Student: The target is ATP synthase subunit F from Candidatus Bathyarchaeota: MIGYVIGDGDMVTGFRLVGVDGVEVASVDEAKQALDKALALSDVGIIVISQAYSTDPAIRDQIDKVRQERITPLIVELPGSRGQSKYIPISSTISKILGIKI

The starting binder is: SREAEIARLKAELNEAIDKIPDPSKKIAMIILAQFAEQAAAKGNLEGLRIFFEILADLSKDPELKARIEESLRGGNSDYILMLNLAIEVAKQ

Modelled complex:
């Protein structure tokens, strides 16, 4: 299982430095497409999505549906603020989370 | 009630996390809080146990770390206890 990040460039770059891949998006439509793609990937156990997009009603509805209907992936919503996306000091922690069945 | 106490502790944890000055610790605590909530909602005791392990790794206070590790060794999976410990770690 792996993580997948949907956010701005700073967020995606920060997570890539700790081995978590993702896609940079610039609009709600791009974020919706990225989320659909991530949900179709069988090896993705955690999706990290920027709150800039997770508050959109359609994206919100899809997140809620995934949480209700599926054990995986875990969907984590993070602020897209500067600096916070550059660091994942718990990369081994993310690997432990990815190994848990919820 | 237990649900009211959980709601209160979750709000207190979120407030404590918002005040964390270190962005790395703040992100880790946000991930942990969301993971623990989802594990607790599904009755996933192993998920809560792993949350205690991660929380101990984040603690810089040896006495608090030892309390978290003791809870883990005792097989404790109490979400209220976990929330109280997470608040203490967030405030370090």
């Amino acid at each position: 299982m792996i993580g997948y990040v949907i956010g701005d460039g700073d967020m995606v770059t920060g997570f890539r430095l700790v081995g978590v891949d993702g896609v940079e998006v610039a609009s709600v439509d791009e974020a919706k497409q990225a989320l659909d793609k991530a949900l179709a990937l069988s090896d993705v156990g955690i999706i990290v999505i920027s709150q800039a997009y997770s508050t959109d009603p359609a994206i919100r509805d899809q997140i809620d549906k995934v949480r209700q209907e599926r054990i995986t992936p875990l969907i984590v919503e993070l602020p897209g603020s500067r600096g916070q996306s550059k660091y994942i000091p718990i990369s081994s922690t993310i690997s432990k989370i990815l190994g848990i069945k919820i | 009630s237990r649900e009211a106490e959980i709601a209160r502790l979750k709000a207190e944890l979120n407030e404590a996390i918002d005040k964390i000055p270190d962005p790395s610790k703040k992100i880790a605590m946000i991930i942990l809080a969301q993971f623990a909530e989802q594990a607790a909602a599904k009755g996933n005791l192993e998920g809560l146990r792993i949350f205690f392990e991660i929380l101990a790794d984040l603690s810089k206070d040896p006495e608090l770390k030892a309390r978290i590790e003791e809870s883990l060794r005792g097989g404790n999976s109490d979400y209220i206890l976990m929330l109280n410990l997470a608040i203490e770690v967030a405030k370090q």

Tutor: All the structures and binding effects here come from computation, not measurement.

Student: Would S24Y with Q34A likely compromise the binder's hold on the target?

Tutor: Yes, the predicted hold weakens. Both changes lie in the binder's second helix, adding an aromatic ring and removing an amide. Neither the start nor this variant is placed reliably on the target, so contacts offer no explanation. The start remains the running best.

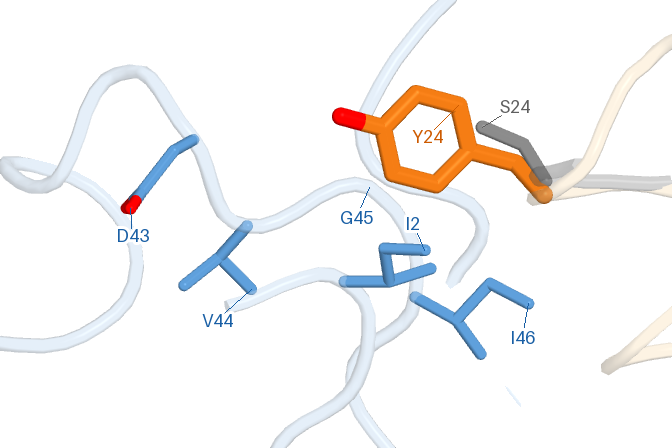
S24Y near target V44 and I46, with the old binder overlaid on the new pose, the old side chain gray, the new one orange and target residues blue. Throughout, dashed lines are the polar contacts of just the one model drawn; the text goes by what most predictions agree on, which may be fewer bonds.

Student: Sort I30T with Q38N into one of three bins: stronger binder, weaker binder, or no change.

Tutor: Weaker binder, as predicted. One second-helix side chain becomes more polar and another shorter, but the pose stays uncertain and neither can be singled out.

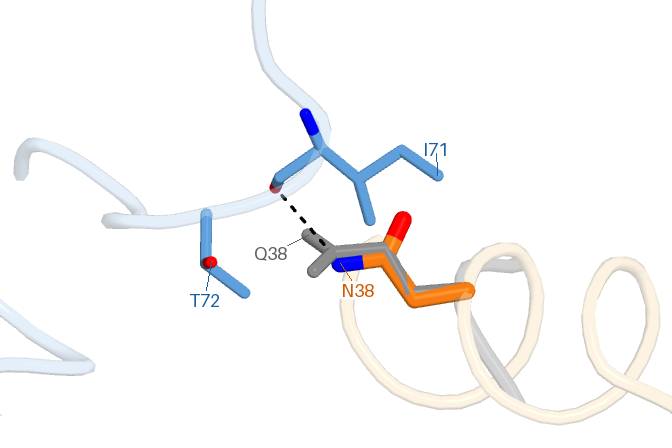
Q38N near target I71 and T72, with the old binder overlaid on the new pose.

Student: Evaluate K26Y: better binder, worse binder, or equivalent?

Tutor: Predicted to be worse. A ring replaces a positive charge in the second helix, again without a trustworthy pose to interpret.

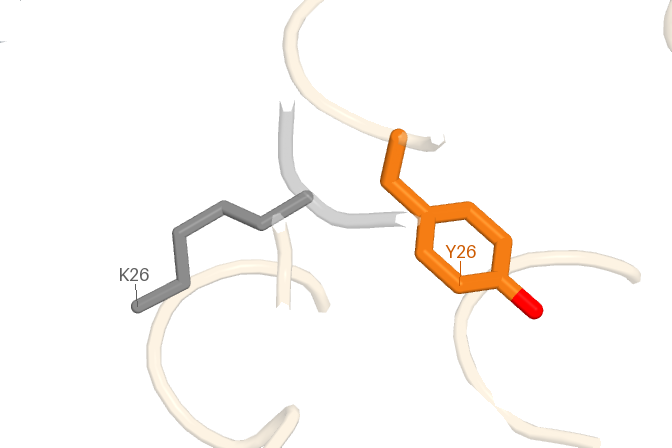
K26Y, with the old binder overlaid on the new pose and no target residue close enough to draw.

Student: If you tried Q38R, what outcome for binding would you anticipate?

Tutor: A predicted decline. Arginine is longer than glutamine and positively charged, but with the placement unresolved, I can't say which property matters.

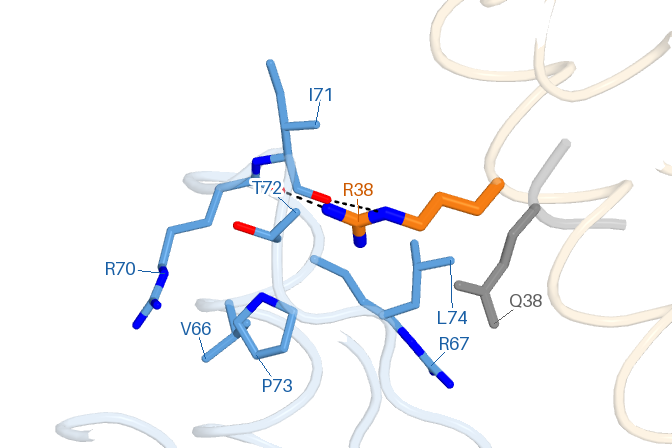
Q38R with target residues including R67, R70 and L74.

Student: For P23I with I31E, which way does binding move, if at all?

Tutor: Downward, by prediction. The second helix loses a proline, and a hydrophobic side chain becomes acidic. There is still no dependable pose, and the start stays the running best.

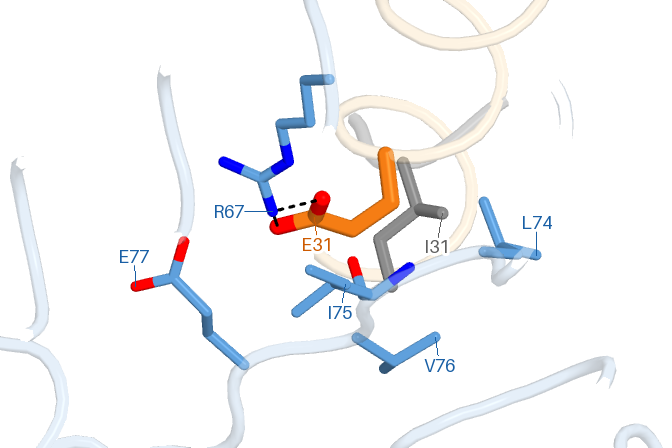
I31E near target R67, V76 and E77, with the old binder overlaid on the new pose.

Student: Would A16L with G43K likely compromise the hold?

Tutor: Unlikely; the hold would probably tighten. A credible pose now emerges, although neither binder L16, in the first helix, nor K43, in a loop, touches the target consistently. They may act through the binder's own fold, but their effects can't be separated. Both carry forward into the running best.

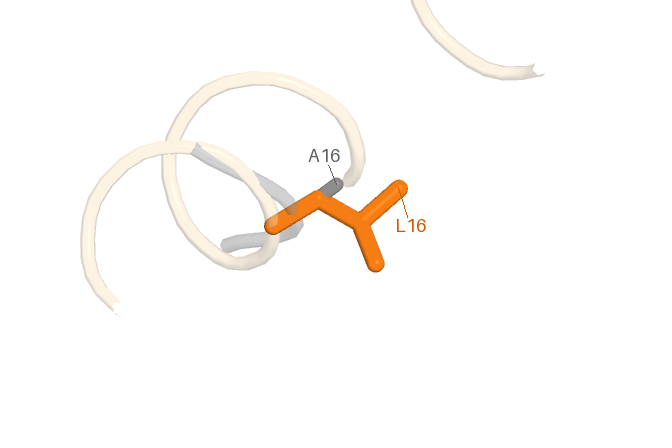
A16L, with the old binder overlaid on the new pose and no target residue close enough to draw.

Student: Which bin does I54T belong in: stronger, weaker, or no change?

Tutor: Much stronger, in the prediction. In the binder's third helix, isoleucine rests against target K96 and I97, while threonine keeps only I97. A smaller, more polar side chain may fit this spot more comfortably, though the contacts alone don't explain so large a gain. I54T joins the running best.

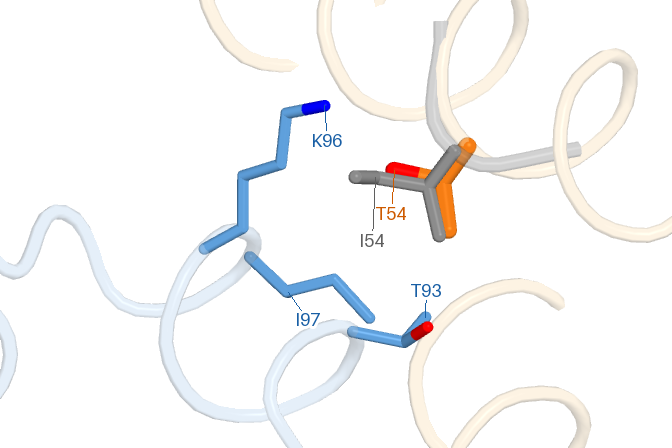
I54T with target T93, K96 and I97.

Student: Is I50S better, worse, or equivalent?

Tutor: It is predicted to be far worse. Binder I50, also in the third helix, leans on target I97, whereas serine meets target I100. Binder N44 also loses its hydrogen bond to the backbone of target I71. Serine may be too short to cover the hydrophobic I97.

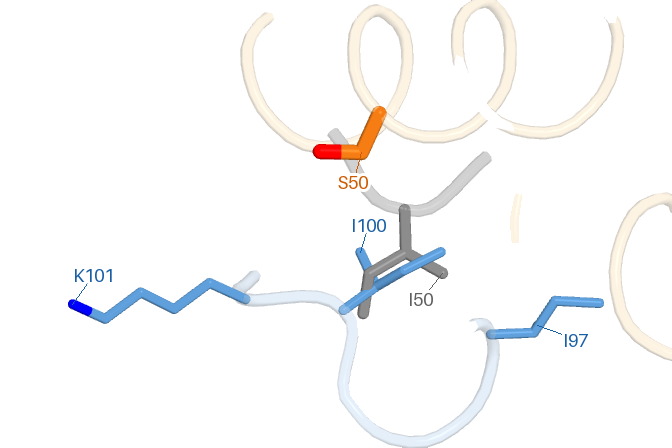
I50S with target I97, I100 and K101.

Student: What would you anticipate from A28S with E46K?

Tutor: A large predicted decline. In the binder's second helix, A28 grazes target T93, I94 and I97, and serine grazes S91 and I94. In its third, E46 lies against target M1, a contact lysine gives up. Binder F35 also loses target V76. Either the added hydroxyl or the charge reversal could be responsible.

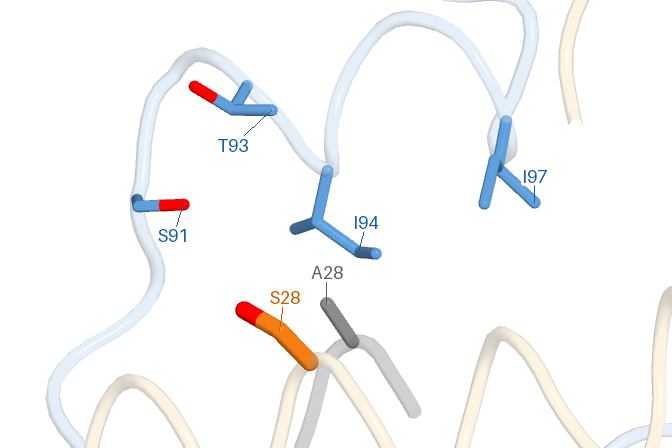
A28S with target S91, T93, I94 and I97.

Student: For L32R, what is the direction of any change in binding?

Tutor: Sharply downward in the model. Binder L32, in the second helix, only brushes target I97. Arginine presses against target T93 and hydrogen-bonds to it, but the pose shifts. Binder P23 and I27 leave target P89, and binder S24 loses its hydrogen bond to target S91. The new bond seems to come at the expense of the wider fit.

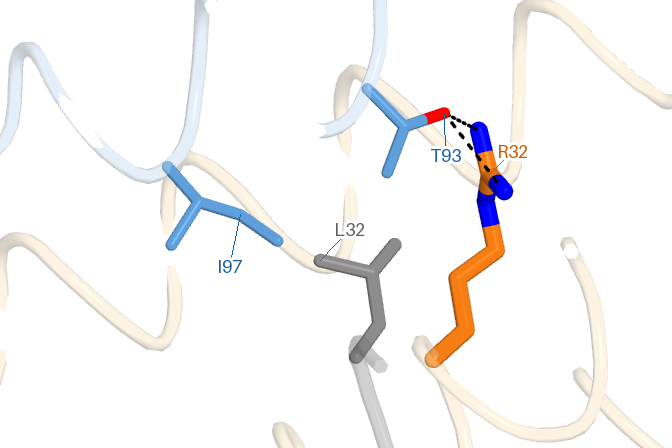
L32R with target T93 and I97.

Student: Is F35I likely to compromise the hold?

Tutor: Unlikely; it is expected to tighten. In the binder's second helix, phenylalanine contacts target I46, L74, V76 and I97, and isoleucine keeps only I46 and L74. However, binder I27 gains target I88, binder I31 gains target L78, and binder I50 gains target M1. A smaller hydrophobic side chain may let its neighbours settle closer. F35I enters the running best.

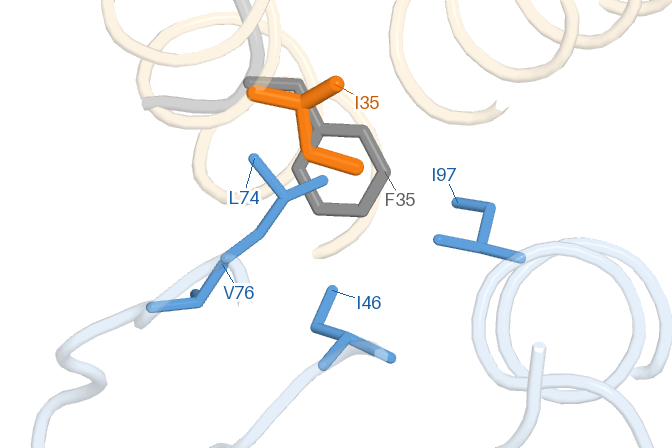
F35I with target I46, L74, V76 and I97.

Student: Sort K60T: stronger, weaker, or no change?

Tutor: No real change is predicted. This binder loop position makes no lasting target contact with either side chain, which may be why its charge matters little. Binder I27 loses target I88 without evident cost. The running best keeps K60.

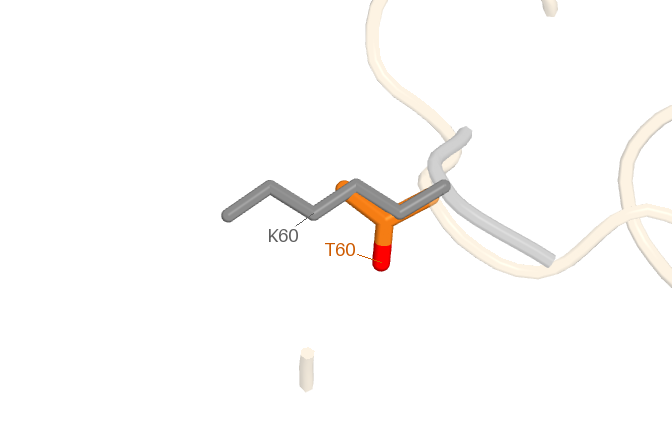
K60T, with no target residue close enough to draw.

Student: How do you evaluate I50K with T54G?

Tutor: About equivalent, by prediction. Binder K50 drops isoleucine's contact with target M1, but still lies against target I97 and hydrogen-bonds to the backbone of target K96. Glycine at binder position 54 only skims target T93 and I97, while binder D57 gains a hydrogen bond to T93. These gains may offset lost packing, including binder I35 against target I46. Neither change is kept.

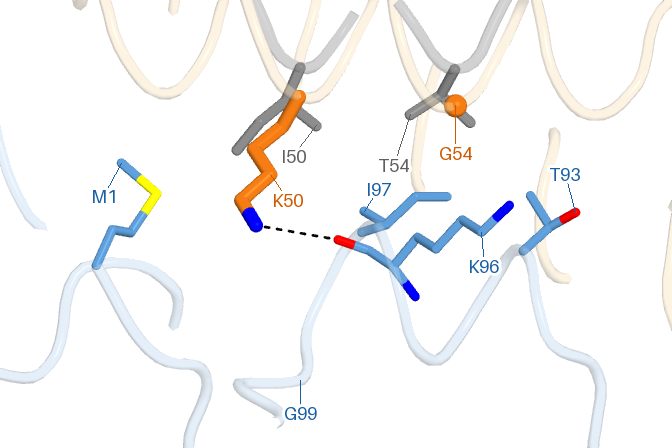
I50K and T54G with target M1, T93, K96 and I97.

Student: If you tried L32H with G47L, what would you expect?

Tutor: A steep predicted decline. Binder H32 sits more fully against target I97 than leucine does, and L47, in the third helix, presses on target L74, which glycine hardly reaches. Yet binder N44 loses its packing and backbone hydrogen bond with target I71, and binder I35 loses target I46. The added bulk may prop the surfaces apart, though either change could be the cause.

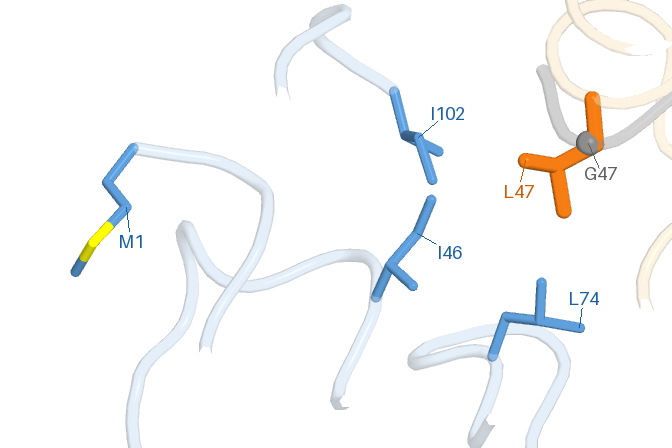
G47L with target M1, I46, L74 and I102.

Student: Which direction does binding take with I50K and S77L?

Tutor: Strongly downward, as computed. Binder K50 again bonds to the backbone of target K96, but now lacks both of isoleucine's partners, target M1 and I97. Binder position 77, in a loop, has no stable target contact before or after. Lysine is tolerated alongside T54G, so either it depends on that partner or S77L does harm indirectly.

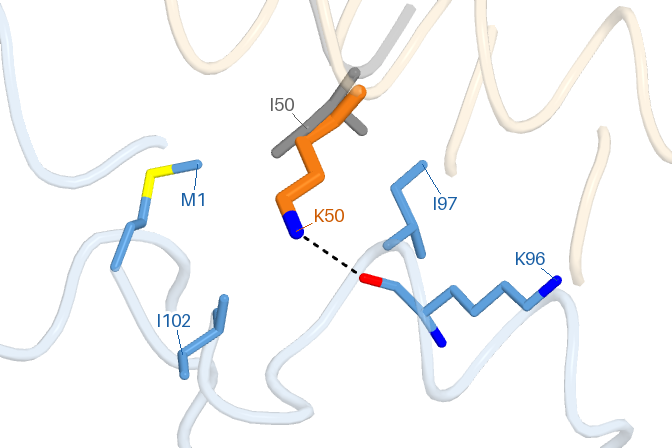
I50K with target M1, K96, I97 and I102.

Student: Would A39V likely weaken the hold?

Tutor: Yes, the predicted hold is far weaker. Alanine in the binder's second helix just reaches target L74, and valine sits firmly against it. Meanwhile binder N44 loses L74, and binder I35 loses target I46. Even this small addition seems to crowd out existing packing.

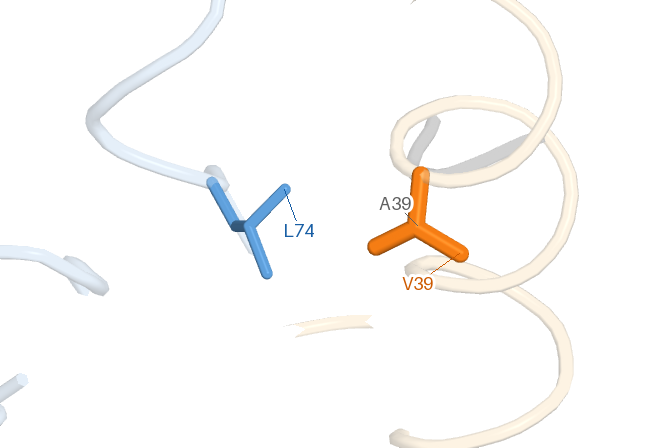
A39V with target L74.

Student: Into which bin would you put I30T with Q34E?

Tutor: Much weaker, according to the prediction. Binder T30 keeps isoleucine's contact with target L78. Binder E34, like glutamine, lies on target V76 and hydrogen-bonds to the backbone of target E77. It adds a salt bridge to target R67, but also brings its negative charge up against E77. That repulsion may outweigh the bridge, or threonine may cover L78 less well.

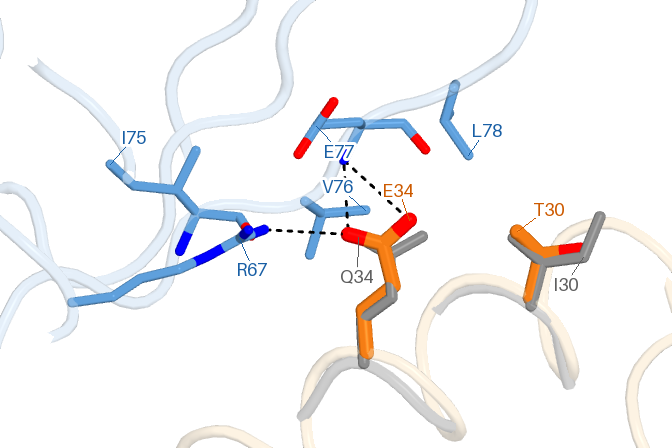
Q34E and I30T with target R67, V76, E77 and L78.

Student: Evaluate I30M: better, worse, or equivalent?

Tutor: Equivalent in the model. Methionine keeps the contact with target L78 and extends to target P79, and binder E46 gains a hydrogen bond to the backbone of target M1. The site appears to accept either hydrophobic side chain, and the running best retains I30.

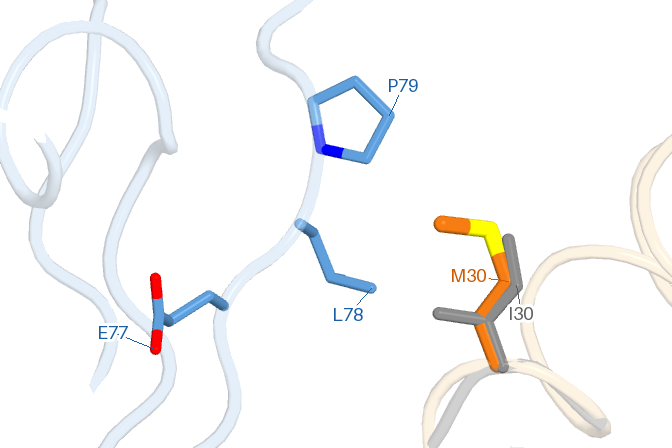
I30M with target E77, L78 and P79.

Student: What outcome would you anticipate for Q34R with E46V?

Tutor: A large predicted decline, and the pose becomes unreliable. In the running best, binder Q34 engages target V76 and the E77 backbone, while binder E46 meets target M1. Arginine might be repelled by target R67, or valine might fall short of M1, but there are no dependable new contacts to check.

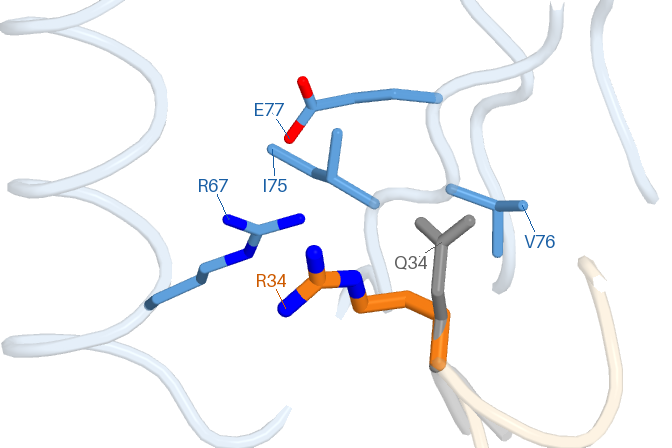
Q34R with target R67, I75, V76 and E77.

Student: Which design is best overall?

Tutor: The one carrying A16L, F35I, G43K and I54T. Its modelled interface is confident, and it is predicted to bind far better than the start: SREAEIARLKAELNELIDKIPDPSKKIAMIILAQIAEQAAAKKNLEGLRIFFETLADLSKDPELKARIEESLRGGNSDYILMLNLAIEVAKQ

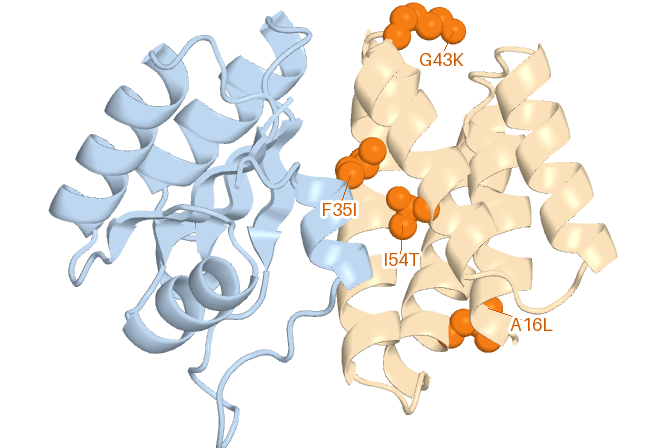
The final complex, with the target pale blue, the binder pale orange and the side chains that differ from the start as orange spheres.

Student: What does this target want from a binder?

Tutor: The predictions favor a hydrophobic face on the binder's second helix. There, P23 meets target P89, I27 meets target I88 and I94, and I30 meets target L78, where methionine also serves. Binder I31 covers target V76, L78 and I97, and position 35 prefers isoleucine to phenylalanine against target I46 and L74.

They also favor polar side chains that reach the target's backbone: binder Q34 to E77, Q38 to I75, K42 to Q68 and N44 to I71. On the binder's third helix, E46 and I50 cover target M1, I50 and T54 meet target I97, and L58 meets target T93. Position 50 seems to need enough length to reach I97, while position 54 does better with threonine than isoleucine.

The predictions argue against extra bulk at binder position 39, arginine at 32 and serine at 50. Bulk at 47 and charge at 34 are also suspect, though both appear only in paired changes. An added contact or hydrogen bond is a poor trade when it unsettles the rest of the interface.